The target is ribosomal RNA small subunit methyltransferase G from Chloroflexota, and the binder is a helical minibinder of 68 residues.

Target sequence: MSACLALRGTPMKRVIDVGTGAGFPGLPLKILYPQMHLTLVESVGKKTAFCQHLINRLELTGVDVIHLRAETLGQMREHREQYDWAIARAVAMMPILLEYLLPLVRVGGSALAMKGENGPAESHAAEPAAQLLGGRLRQLTPLTLPGVVETRYLVVIDKVAATPEKYPRRVGIPSKRPLGKKA

Starting binder: MSVEELRKKVKEGLKSFDNNPEFLMILFEQIDEYIDEMDDDDKDYESLVEIWIYLLKKFKKIIKKEFK

Co-folded model of the target and the binder:
Amino acid sequence: MSACLALRGTPMKRVIDVGTGAGFPGLPLKILYPQMHLTLVESVGKKTAFCQHLINRLELTGVDVIHLRAETLGQMREHREQYDWAIARAVAMMPILLEYLLPLVRVGGSALAMKGENGPAESHAAEPAAQLLGGRLRQLTPLTLPGVVETRYLVVIDKVAATPEKYPRRVGIPSKRPLGKKA
Amino acid sequence: MSVEELRKKVKEGLKSFDNNPEFLMILFEQIDEYIDEMDDDDKDYESLVEIWIYLLKKFKKIIKKEFK
Repeated sequence: MSACLALRGTPMKRVIDVGTGAGFPGLPLKILYPQMHLTLVESVGKKTAFCQHLINRLELTGVDVIHLRAETLGQMREHREQYDWAIARAVAMMPILLEYLLPLVRVGGSALAMKGENGPAESHAAEPAAQLLGGRLRQLTPLTLPGVVETRYLVVIDKVAATPEKYPRRVGIPSKRPLGKKA
Repeated sequence: MSVEELRKKVKEGLKSFDNNPEFLMILFEQIDEYIDEMDDDDKDYESLVEIWIYLLKKFKKIIKKEFK
């Protein structure tokens, strides 16, 4: 729904959904934009199996499911900086999430994070991490959902420069030592 | 929450909100949470797949009407 509005009218030939879980928001987006190539990334095998089962049952084409960590993917040439959009739900604090997403985004593309009510504070605090990774915060859009008390936020970060080669750091380091914090 | 409770919530939600796209997003998120809680050999796996597919087909119909 609201993710559709952020992507609408932009290049979305290749889109990657990081930490997709049960295929949300990636699979609904693929249904709306059938010409998009969608990559679903999830580190939990049960969830990748669920996504693959859905894809098969729906007879979808142009969808790949990858059972890997985002840190690994962001160092692979066939994925690094190859996507028009990298999208994630609130699976981590913003600096960590940005280190997962931005290395996958082509220069000129964007990252989309779907955050909870603390989205504005997290986004502001994460601007140094975004800049280090080649990104720049562009948009912070509040969302109200029926029956949900908490305001949710869509955060758009534009990729304005290449991500330095050392990022993403190896598996586990981003979560243990988020960028922009003193150790 | 059980799969049967989720199935009931999906059906009631679609009736009550007249296929509201925002409410469908809430239902997708609840399915994701349910999968997080499932055991590896959970007997409700196929039921959950059926609910997901049903919800996605409803989403497609609603969005095609709204967005051409």

The target's site has a hydrophobic face formed by F24, P28, I31, L32, F50, L54 and L58, bordered by the basic residues K46, R57, R89 and R152. The binder meets it mainly with helices 2 and 3. All structures and binding effects described here are computed, not measured. Each trial edits the best design so far, called the parent.

Q: What does E29G+W52Y do to the predicted strength of the complex?

A: Nothing notable, so the parent stays. In binder helix 2, G29 gives up the salt bridge to target R152. In helix 3, Y52 keeps tryptophan's hydrogen bond to the target A22 backbone and its packing on F50 and L54, but no longer reaches L27 or P28. The contacts do not explain why these losses are tolerated.

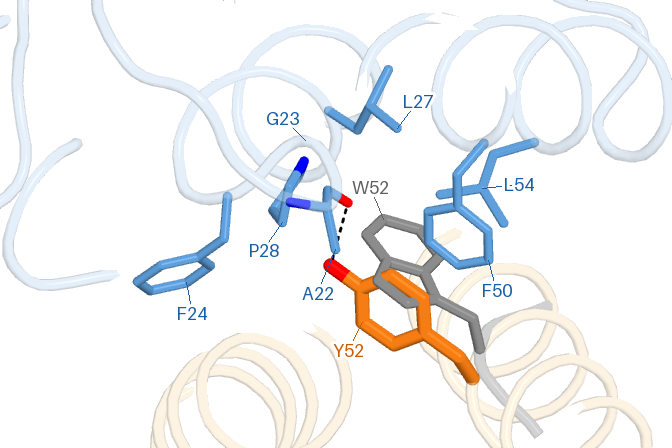
W52Y, with the old side chain gray, the new one orange and target residues blue, including A22, P28, F50 and L54. Throughout, dashed lines are the polar contacts of just the one model drawn; some don't hold up in repeat predictions, and the text doesn't count them.

Q: What happens to predicted binding in the Y45F variant?

A: It likely goes up, and this becomes the parent. Y45, in binder helix 3, packs on target F50, while phenylalanine also reaches A49 and H53. Removing the hydroxyl may let the ring settle more easily against this largely nonpolar surface.

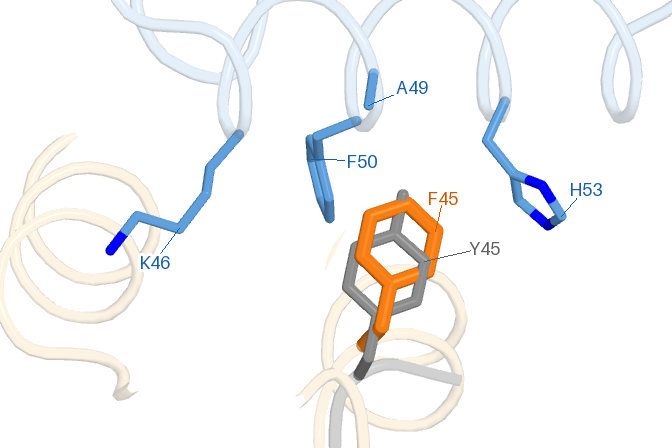
Y45F beside target K46, A49, F50 and H53.

Q: Is the M25F variant likely to gain or lose affinity for the target?

A: Likely neither, and the parent is unchanged. Methionine and phenylalanine at this position in binder helix 2 both pack on target F24, M114 and R152. Here the ring seems to do the same job as the flexible chain.

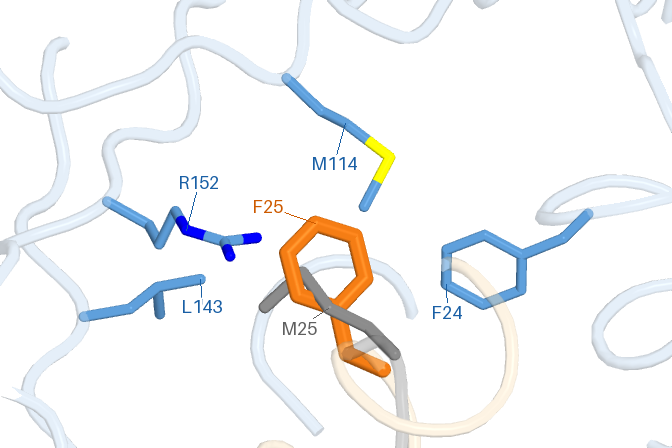
M25F among target F24, M114, L143 and R152.

Q: What does I26V do to the modelled strength of the complex?

A: Very little, so the edit is not kept. Valine is one carbon shorter, yet it packs from binder helix 2 on target L145 just as isoleucine does. Either branched hydrophobic side chain appears sufficient.

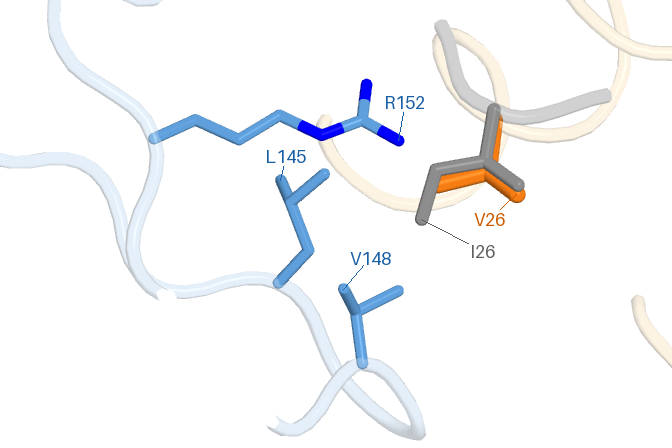
I26V near target L145, V148 and R152.

Q: What happens to predicted binding in the E46D variant?

A: It likely stays put, as does the parent. E46, in binder helix 3, hydrogen-bonds to target H53 and forms a salt bridge with target R57. The shorter aspartate only grazes H53. Those polar links may be worth little because water competes for them.

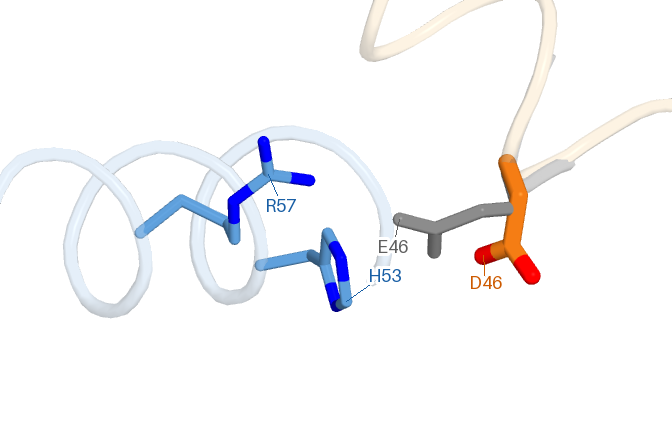
E46D with target H53 and R57.

Q: Is the F28G+V49M variant likely to gain or lose affinity?

A: Likely to lose it, so the parent stands. Glycine removes the ring that binder helix 2 lays on target F24 and P28, and tends to destabilize helices too. In helix 3, M49 keeps valine's contacts with target F50 and H53 but trades R57 for L54. The missing ring is a plausible cause, though the two edits are not separated.

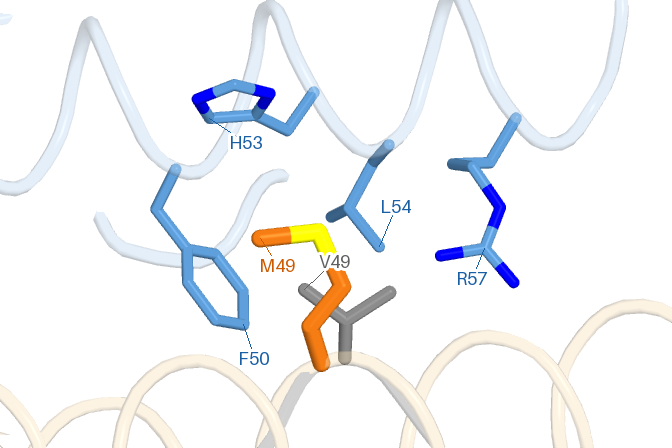
V49M among target F50, H53, L54 and R57.

Q: What does F28I+L48F do to the predicted strength of the complex?

A: It weakens it, and both edits are dropped. Binder I28 holds target F24 but loses P28. In helix 3, L48 packs on target F50, whereas F48 finds no lasting partner. The binder also shifts position, so either edit could be disturbing the fit.

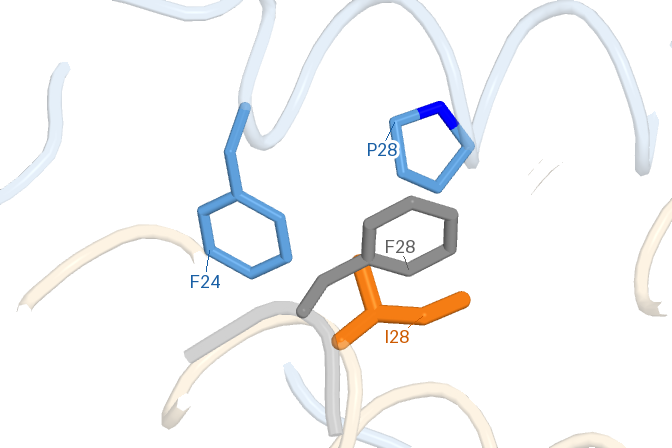
F28I with target F24 and P28, the old binder laid onto the new pose.

Q: What happens to predicted binding in the M25F+D32A variant?

A: It likely goes up, and both edits pass into the new parent. D32, in binder helix 2, has salt bridges to target K47 and R89 and a hydrogen bond to the A22 backbone. Alanine gives these up and packs on target F24. The binder shifts, and its F25 keeps target F24 and M114 while exchanging R152 for A3.

Since M25F alone makes no clear difference, the gain points to D32A or to the pairing. Aspartate is costly to strip of water, so a small, helix-favoring alanine may suit this spot better despite the lost salt bridges.

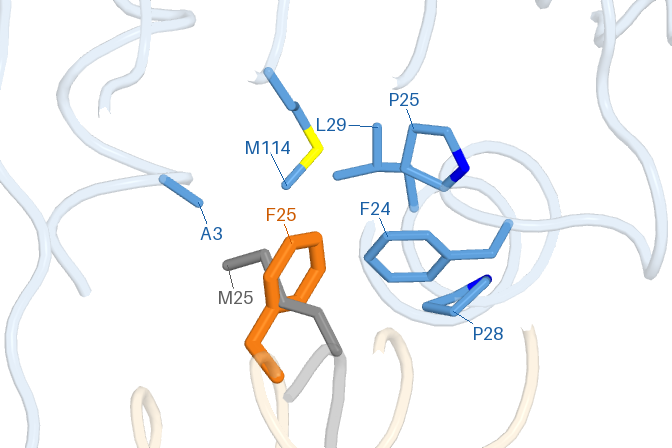
M25F near target A3, F24, P28 and M114, the old binder laid onto the new pose.

Q: Is the F28L variant likely to gain or lose affinity?

A: Likely to lose it, and the parent remains. Binder L28 still touches target F24 and P28, so the partners alone do not explain the drop. A flat aromatic ring probably fits against them better. This single edit supports the suspicion raised by the glycine and isoleucine variants.

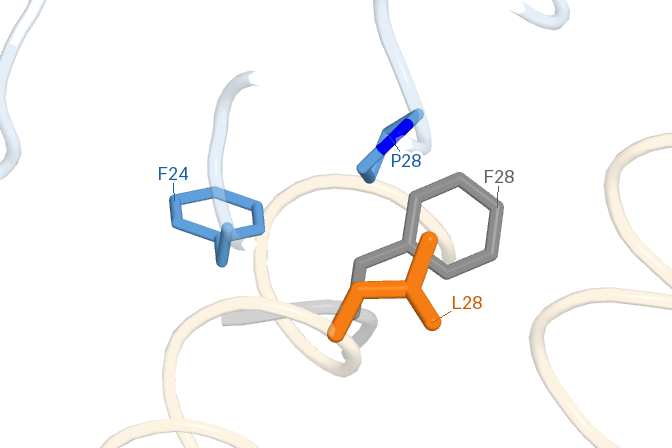
F28L against target F24 and P28.

Q: What does L56M+K60R do to the computed strength of the complex?

A: It weakens it, so neither edit to binder helix 3 is kept. M56 retains leucine's packing on target P28, I31 and L58 and adds L27. R60 keeps lysine's contact with target I31 and its hydrogen bond to the L58 backbone, but loses the E59 backbone bond and the packing on L60. Arginine may fit this loop less well, or methionine's flexibility may carry a cost.

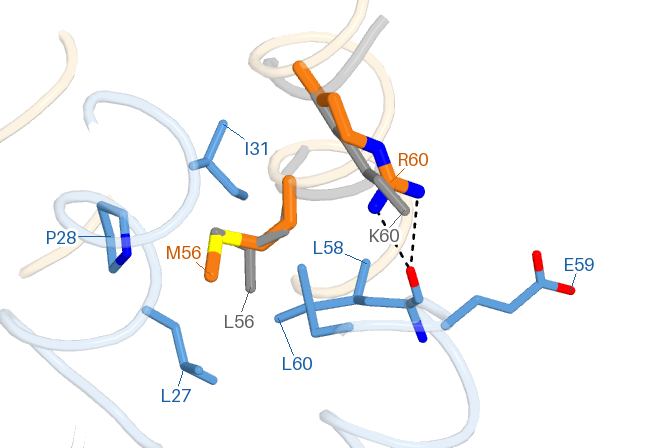
L56M+K60R with target P28, I31, L58, E59 and L60.

Q: What happens to predicted binding in the K57R variant?

A: It likely stays about level, and the parent is retained. Binder K57, in helix 3, lies near the like-charged target R57. Arginine adds a hydrogen bond to that residue's backbone and packs on target L58, but the repulsion remains, which may limit any benefit.

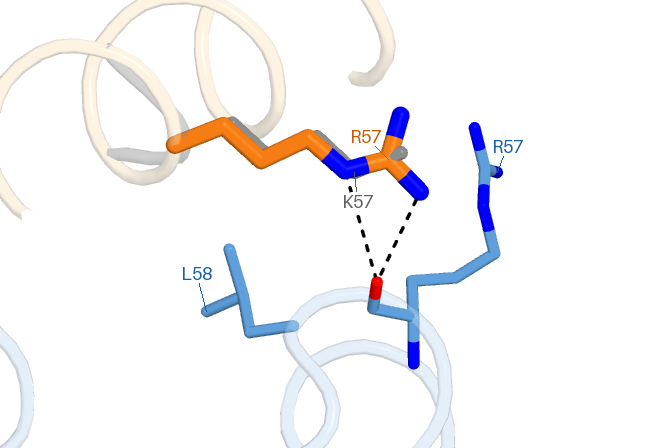
Binder K57R beside target R57 and L58.

Q: Is the N20W+V49M variant likely to gain or lose affinity?

A: Likely to lose a great deal, and both edits are discarded. N20, in a binder loop, just brushes target L145 and P146, and tryptophan makes no stable contact. M49 adds target H53 to valine's F50 contact. Elsewhere, binder E22 loses its hydrogen bonds to target S2, and binder F25 leaves A3. The bulky tryptophan may distort the turn into helix 2, but V49M appears in an earlier weakened variant too and could share the blame.

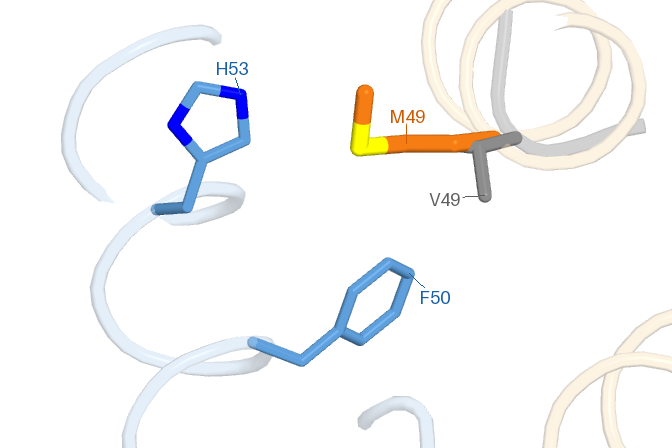
V49M with target F50 and H53.

Q: What does K9F+P21L do to the predicted strength of the complex?

A: It weakens it, so the parent stays. Position 9, in binder helix 1, has no persistent target contact with either side chain. L21 keeps proline's contact with target M1 and adds L32, but binder F25 moves off target A3 and M114. Proline may help set the start of helix 2, although an effect of K9F on the fold cannot be excluded.

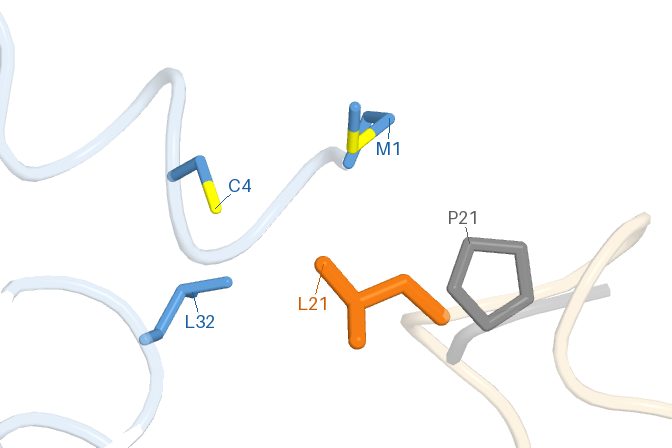
P21L near target M1, C4 and L32.

Q: What happens to predicted binding in the A32V variant?

A: It likely goes down, and alanine is kept. Valine adds target A22 to the F24 contact, yet binder E22 loses its bonds to target S2 and binder F25 loses A3. The branched side chain may nudge helix 2 out of place. Together with the aspartate comparison, this suggests that small size matters here as well as nonpolar character.

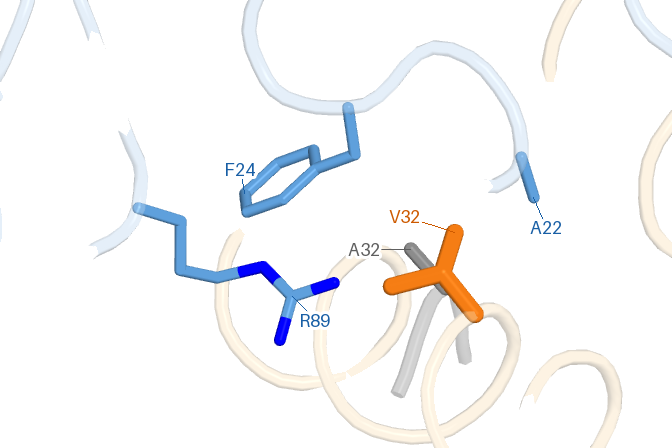
A32V beside target A22, F24 and R89.

Q: Is the F17Y+I63V variant likely to gain or lose affinity?

A: Likely neither, leaving the parent in place. In this pose, neither ring at position 17 of binder helix 1 engages the target consistently. In helix 3, V63 preserves isoleucine's packing on target I31 and L32, which probably explains the tolerance.

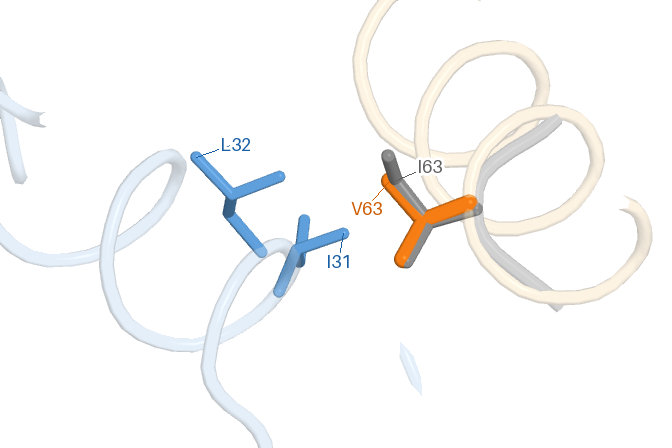
I63V against target I31 and L32.

The best design overall carries M25F+D32A+Y45F. It is predicted to bind far better than the start, with a confidently modelled interface.

Final binder: MSVEELRKKVKEGLKSFDNNPEFLFILFEQIAEYIDEMDDDDKDFESLVEIWIYLLKKFKKIIKKEFK

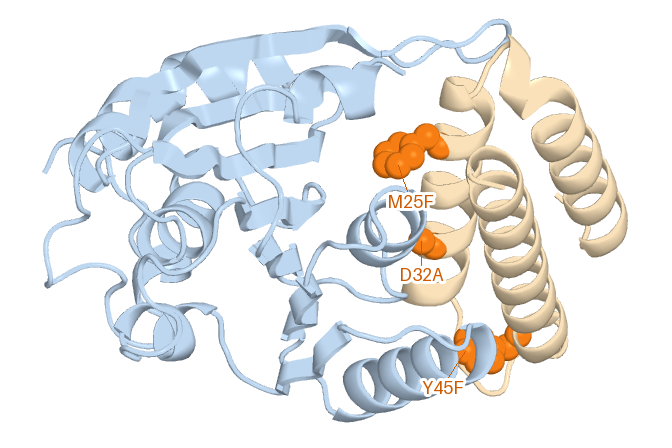
The final complex, with the target pale blue, the binder pale orange and side chains changed from the start as orange spheres.

For this target, the predictions favor hydrophobic packing from two helices. In binder helix 2, they favor an aromatic F28 on target F24 and P28, and a small A32 beside target F24, modelled with F25 reaching target A3 and M114. In binder helix 3, V49, W52, I53, L56, F59 and I63 cover the target face from F50 and L54 to I31 and L32. Phenylalanine is preferred to tyrosine at binder position 45, although it is not a steady contact in the final model.

Around this core, binder E22 and K60 hydrogen-bond to the target backbone, while binder E29, D36, D40 and E50 pair with target R152, R89, K46 and R57, respectively. Some salt bridges appear dispensable, and valine is tolerated at binder positions 26 and 63.

The predictions argue against a smaller, nonaromatic residue at binder position 28, and against valine or aspartate at 32. They also advise caution with bulky replacements at 20 and 21, methionine at 49 and L56M+K60R, though those edits are only seen in pairs. Extra contacts at an edited residue are no guarantee of a predicted gain, especially when contacts elsewhere are lost.